# Side-chain substitutions in a minibinder against a PTS EIIB type-3 protein

Target, a PTS EIIB type-3 domain-containing protein from an Erysipelotrichaceae bacterium (possibly a single domain of it): MKKIGLFCVGGLTTTLLVNKMKKIANEQGYPLDISAYPTIEMDVKGKNCDLIILGPQAASSLKDVERKYPNKKVMVCDMLAFSQIDAKKILEAAKALLES

Starting minibinder, 93 residues: QHLEKISKEEFKKRIKRLVRLKKKNKNNKKALRIIRRRGRRLFNRFVRSHGLDEDEIADVILEIAEEDDDDDNDTILFFVWVFEGAADFDDLN

Backbone model:
Amino acid sequence: MKKIGLFCVGGLTTTLLVNKMKKIANEQGYPLDISAYPTIEMDVKGKNCDLIILGPQAASSLKDVERKYPNKKVMVCDMLAFSQIDAKKILEAAKALLES
Amino acid sequence: QHLEKISKEEFKKRIKRLVRLKKKNKNNKKALRIIRRRGRRLFNRFVRSHGLDEDEIADVILEIAEEDDDDDNDTILFFVWVFEGAADFDDLN
Repeated sequence: MKKIGLFCVGGLTTTLLVNKMKKIANEQGYPLDISAYPTIEMDVKGKNCDLIILGPQAASSLKDVERKYPNKKVMVCDMLAFSQIDAKKILEAAKALLES
Repeated sequence: QHLEKISKEEFKKRIKRLVRLKKKNKNNKKALRIIRRRGRRLFNRFVRSHGLDEDEIADVILEIAEEDDDDDNDTILFFVWVFEGAADFDDLN
């Protein structure tokens, strides 16, 4: 099972997004281990991720994260998709990157 | 004042009504202000009277969203609008 870490602000929006992504992934027969973490936990939690998703608020960290984890897949979450909890759009982008 | 406990089924019913009213009144700022305030009050009453944590709240919200007829995330967007969207009515003028 692939591990996705979403590194962003906490709150109900993030919780709804993660839970809806999990539900859609299970419905598609592609179960994923998806968790959200505060951005400050990147050094500890990023190690165990197959894919790192940076919330739009942490987009400026992209190059630093890619340097720290040069062999991991890293993406920035689309700001509109995040704010609208467009879990399907975010999940499909994540799956495409995991399979690339 | 005390928080009157509202059943999960009554909460769902009232949320679905507010979602429909928001859609019907999308161009009516006064109505939207009232609907948003009612949504906040209803949410707070339900959450506090049941002692729900964030994951339990998410489960209820997603359950309501799965029961929507049009599958366009109207319920989810309603909650984003009510408490994690733009500033409250006073900030918007």

The site on the target comprised the helical residues L12, T13, T15, L16, N19, K20, K23, E27, S83 and Q84, and the loop residues G11, I85 and D86. All structures and outcomes described here were computed, and none was measured in an experiment.

The starting binder faced this site with helices 3 and 4. On helix 3, A58, I61 and L62 covered target L16, and E66 formed a salt bridge with target K23. Binder N73, in a loop, hydrogen-bonded to target K20. On helix 4, I76 and V80 lay against target I85, L77 against Q84 and F83 against L12, while E84 hydrogen-bonded at target L12 and T13.

Each mutant was compared with its parent, the best design at that point. Substitutions always refer to the binder.

## 1. L77->V

L77->V ranked worse than the parent and was not kept. The leucine, on helix 4, had rested against target Q84, whereas the mutant could not be placed on the target with confidence. Valine is shorter and less favorable in a helix, so lost reach or a less stable helix may have been responsible.

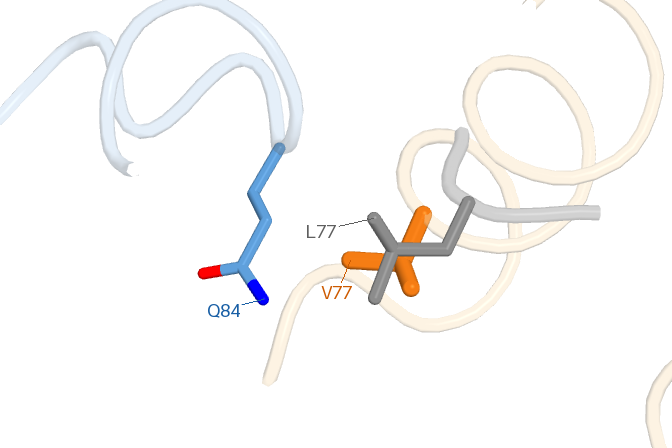
L77->V beside target Q84, with the old side chain in gray, the new one in orange and target residues in blue. Each close-up shows one of several predicted models, with close polar atoms joined by dashes; the text goes by what most predictions agree on, which may be fewer bonds.

## 2. I57->L

With I57->L the ranking was essentially unchanged, and the parent was retained. Isoleucine at this helix 3 position only grazed target L12, while leucine settled against it. The added hydrophobic contact brought no evident benefit.

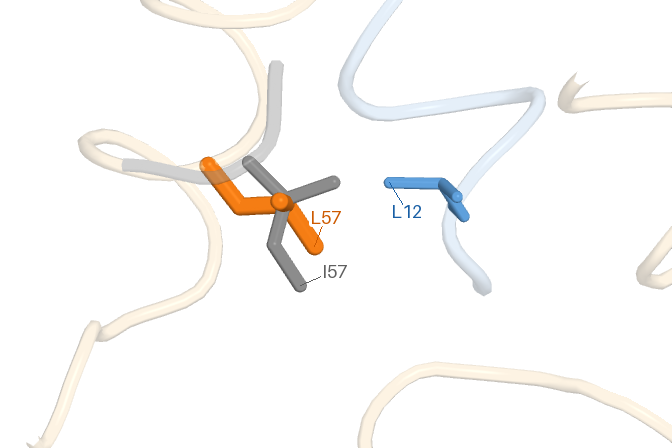
I57->L and target L12.

## 3. A58->R

The A58->R mutant ranked worse and was dropped. The small alanine on helix 3 had sat against target L16, and with arginine no reliable binding mode emerged. A long, charged side chain probably fitted poorly where the helix came close to a nonpolar surface.

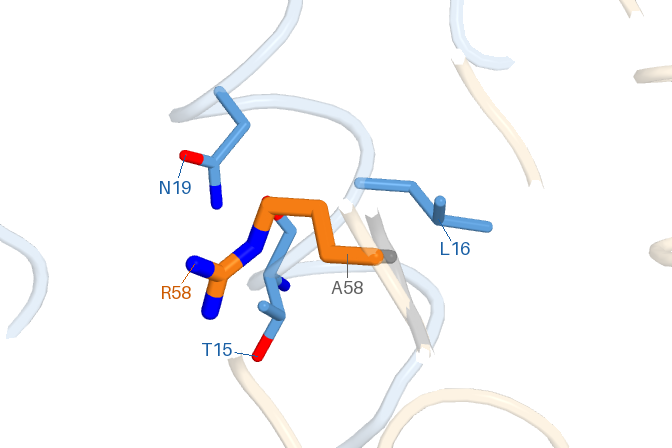
A58->R laid onto the parent's pose, with target T15, L16 and N19.

## 4. I61->V

I61->V ranked about level with the parent, which stayed in place. Isoleucine on helix 3 had bridged target L12 and L16, and valine, one carbon smaller, kept only L16. The contact with L12 therefore appeared dispensable at this position.

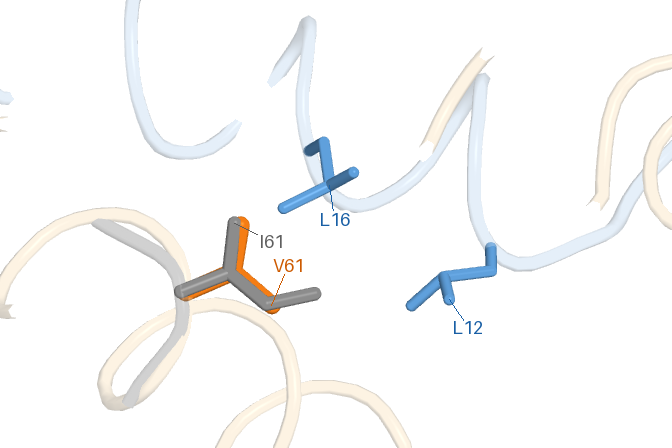
I61->V with target L12 and L16.

## 5. I57->V

I57->V made no appreciable difference and was not adopted. The marginal contact of isoleucine with target L12 disappeared with valine. Since neither gaining nor losing this contact had moved the ranking, position 57 seemed to contribute little to the interface.

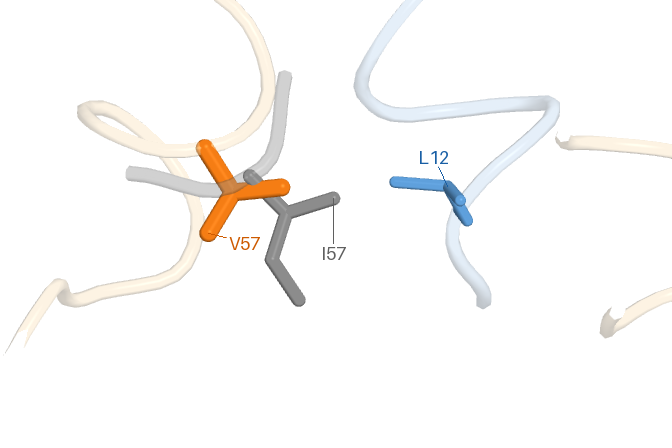
I57->V near target L12.

## 6. E54->Y + L62->Y + E66->K

The combination E54->Y + L62->Y + E66->K ranked worse, so the parent stood. All three positions were on helix 3. E54 had skimmed target G11, L12 and T15, L62 had nestled among target L16, N19, K20 and K23, and E66 had paired with target K23.

The mutant's placement was uncertain. Tyrosine may have crowded the space around position 62, and lysine at 66 would have replaced attraction to target K23 with repulsion, but the effects could not be separated.

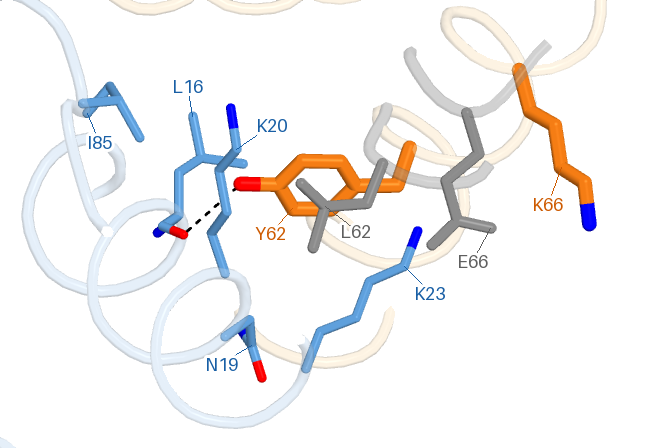
L62->Y + E66->K with target L16, N19, K20, K23 and I85.

## 7. E54->K + L62->D + E84->L

E54->K + L62->D + E84->L also ranked worse and was set aside. The model found no dependable arrangement of the two proteins. Lysine reversed the charge at the peripheral position 54, and aspartate put a charge where leucine had covered target L16. Leucine at 84 could not reproduce the glutamate's hydrogen bonds to the backbone of target L12 and T13 and to the T13 side chain. Any of these changes could have contributed.

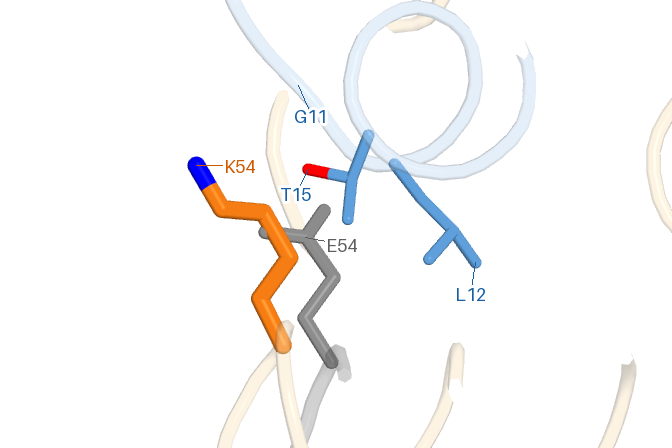
E54->K with target G11, L12 and T15.

## 8. E66->R + E84->A

The double mutant E66->R + E84->A ranked worse and was discarded. It lacked a well-defined pose, having lost an acidic contact from each helix. Arginine could not form the salt bridge to target K23, and alanine had no side-chain acceptor for target L12 and T13. Their individual costs remained unknown.

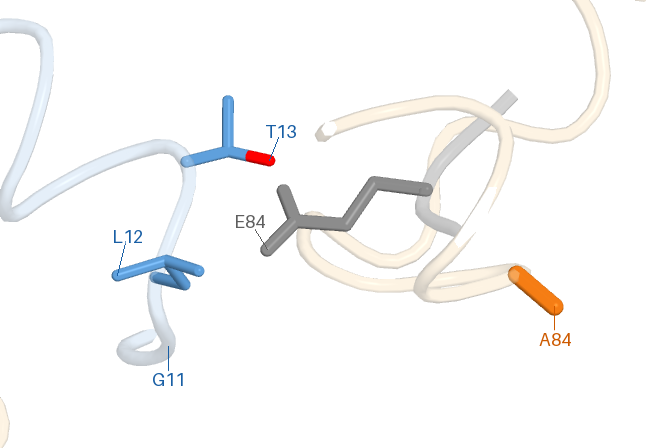
E84->A with target G11, L12 and T13.

## 9. I76->P + D88->E

I76->P + D88->E ranked better and became the new parent. Isoleucine on helix 4 had lain against target K20 and I85, while proline only brushed target L16 and I85. Position 88, in a loop, made no lasting target contact as either acid.

Nearby contacts shifted as well. Binder N73 gained hydrogen bonds to the backbone of target Q84 and I85, and binder L77 took up contact with I85 as binder V80 lost it. Proline is often tolerated near the start of a helix and may have reseated this segment, although neither substitution was tested alone.

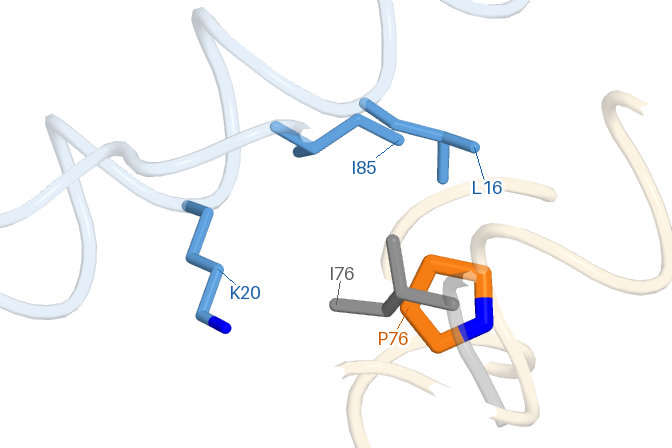
I76->P with target L16, K20 and I85.

## 10. L62->M + E84->D

Despite its conservative chemistry, L62->M + E84->D ranked worse and was not carried forward. In the parent, L62 contacted target N19 and K20, and E84 retained its hydrogen bonds to target L12 and T13. The mutant could not be positioned reliably. Methionine is more flexible than leucine and aspartate is shorter than glutamate, so either could have spoiled a close fit.

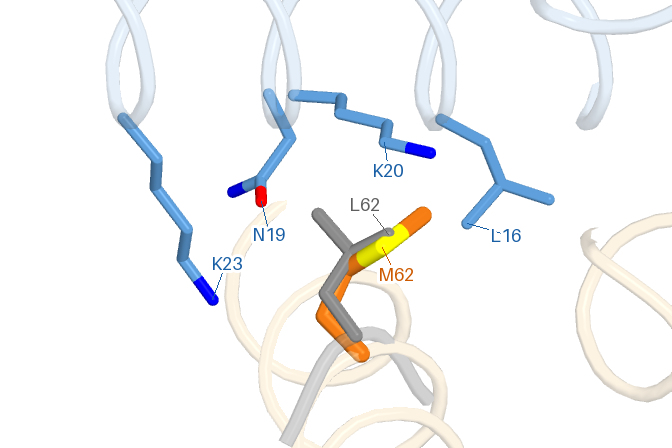
L62->M with target L16, N19, K20 and K23.

## 11. D59->N + F79->M + A86->N

The triple mutant D59->N + F79->M + A86->N ranked better and replaced the parent. On helix 3, D59 had lightly touched target N19, and asparagine extended this faint contact to target K23. Position 79 on helix 4 grazed target L12 both before and after, and loop position 86 had no persistent target contact in either form.

Binder A58 gained contacts with target T15 and L16, suggesting a closer seating of helix 3. The substituted residues' own contacts did not explain the gain, and none could be credited individually.

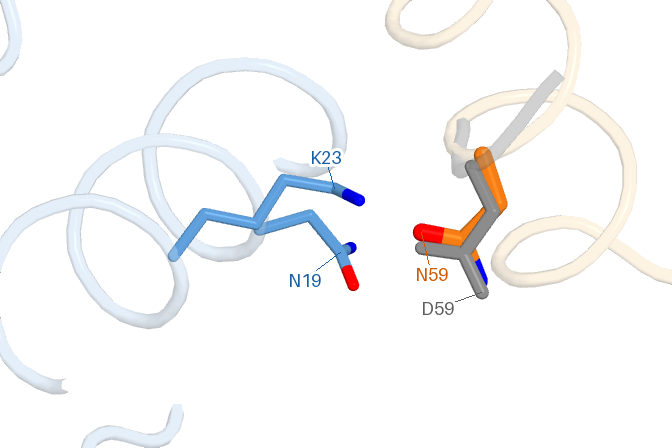
D59->N with target N19 and K23.

## 12. L62->V

L62->V ranked far worse, leaving the parent in place. Leucine had spanned target L16, N19, K20 and K23, and shortening it left no credible pose. Valine probably could not fill the space between L16 and the aliphatic parts of the lysines. The earlier mutants carrying tyrosine, aspartate or methionine here were consistent with a need for leucine's shape, though each included other changes.

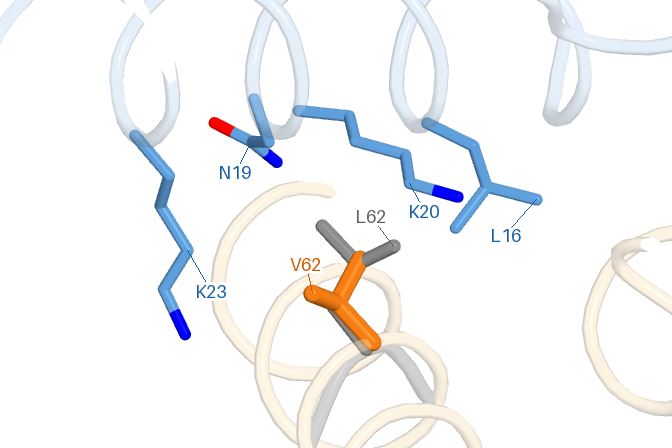
L62->V with target L16, N19, K20 and K23.

## 13. E66->K + N73->A + L77->M

E66->K + N73->A + L77->M ranked far worse and was rejected. In this parent E66 lay near the like-charged target E27, so a lysine might have relieved repulsion, but it would also have been near target K23. Alanine removed the hydrogen bonds from N73 to target K20 and the backbone of Q84 and I85. Methionine replaced the leucine resting on those last two residues. The resulting pose was indeterminate, and no single cause could be assigned.

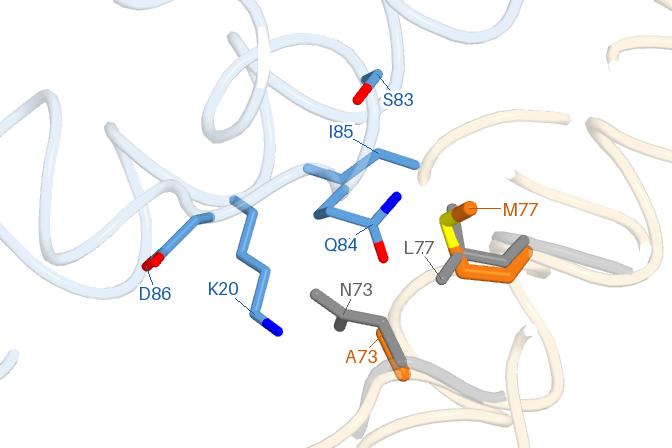
N73->A + L77->M laid onto the parent's pose, with target K20, S83, Q84, I85 and D86.

## 14. F83->V

F83->V ranked far better and was taken forward as the parent. The phenylalanine on helix 4 had contacted target L12 in the starting design but no longer did so consistently. Valine restored that contact, and binder E54 gained a hydrogen bond to target T15. The compact side chain may have let both helices settle more closely around target L12.

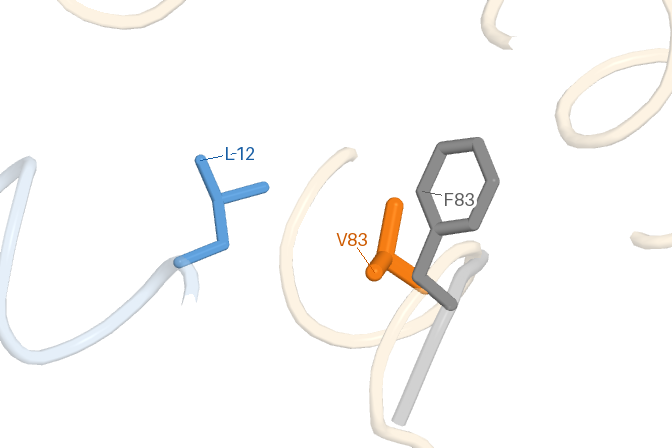
F83->V and target L12.

## 15. W81->R

The W81->R mutant ranked far worse and was not retained. Its pose was unreliable even though the tryptophan, on helix 4, had made no sustained target contact. Lost contacts thus offered no explanation. The aromatic ring may have supported the binder's own fold, or the new positive charge may have disturbed the nearby binder E84.

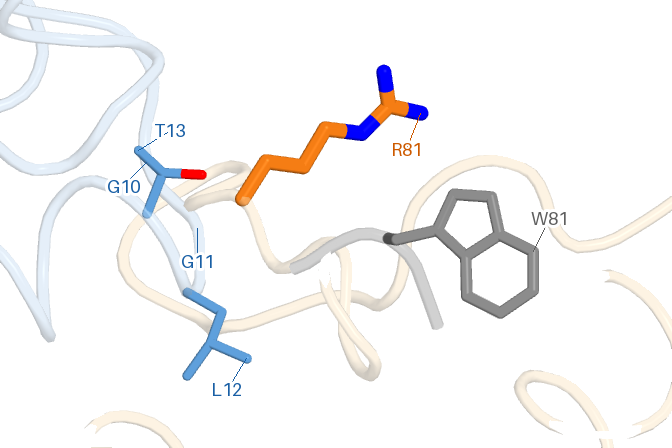
W81->R laid onto the parent's pose, with target G10, G11, L12 and T13.

## 16. E84->D

On its own, E84->D ranked far worse, and the parent was kept. Glutamate had hydrogen-bonded to the backbone of target L12 and T13 and to the T13 side chain, while aspartate yielded no convincing complex. The charge was preserved, so the likely loss was the reach needed to place the carboxylate. This agreed with the earlier combinations containing leucine, alanine or aspartate here, all of which ranked worse.

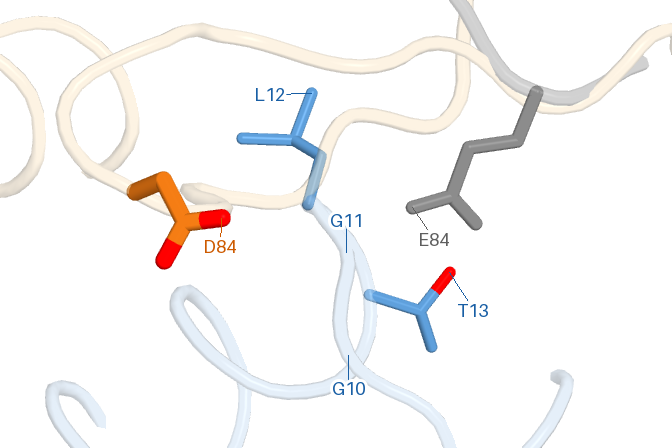
E84->D laid onto the parent's pose, with target G10, G11, L12 and T13.

## Final design and the target's preferences

The best design was mutant 14, which carried D59->N + I76->P + F79->M + F83->V + A86->N + D88->E. It ranked far better than the start, and its interface was predicted with confidence.

Final sequence: QHLEKISKEEFKKRIKRLVRLKKKNKNNKKALRIIRRRGRRLFNRFVRSHGLDEDEIANVILEIAEEDDDDDNDTPLFMVWVVEGNAEFDDLN

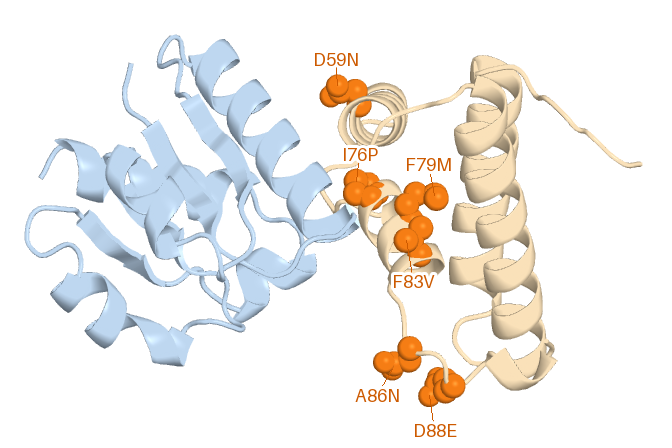
The whole final complex, with the target in pale blue, the binder in pale orange and the side chains that differ from the start as orange spheres.

The predictions favored aliphatic side chains of well-matched size around target L12 and L16. These were a small residue at binder position 58, leucine at 62 and valine rather than phenylalanine at 83, with isoleucine or valine tolerated at 61. Binder L77 covered target Q84 and I85, and binder V80 met target T13. Position 57 accepted all three aliphatic residues tried.

Among polar contacts, the clearest preference was for a full-length glutamate at binder position 84, bonding to target L12 and T13. The final model also joined binder E54 to target T15, D55 to N19, E66 to K23, and N73 to K20 and the backbone of Q84 and I85, though none of these was tested in isolation. Proline at 76 and the changes at 59, 79, 86 and 88 were supported only in combination.

The predictions argued against arginine at binder position 58, against shortening L62, L77 or E84, and against replacing W81 with arginine despite its lack of steady target contact. Positive charge at 66 was also suspect, although it appeared only alongside other substitutions.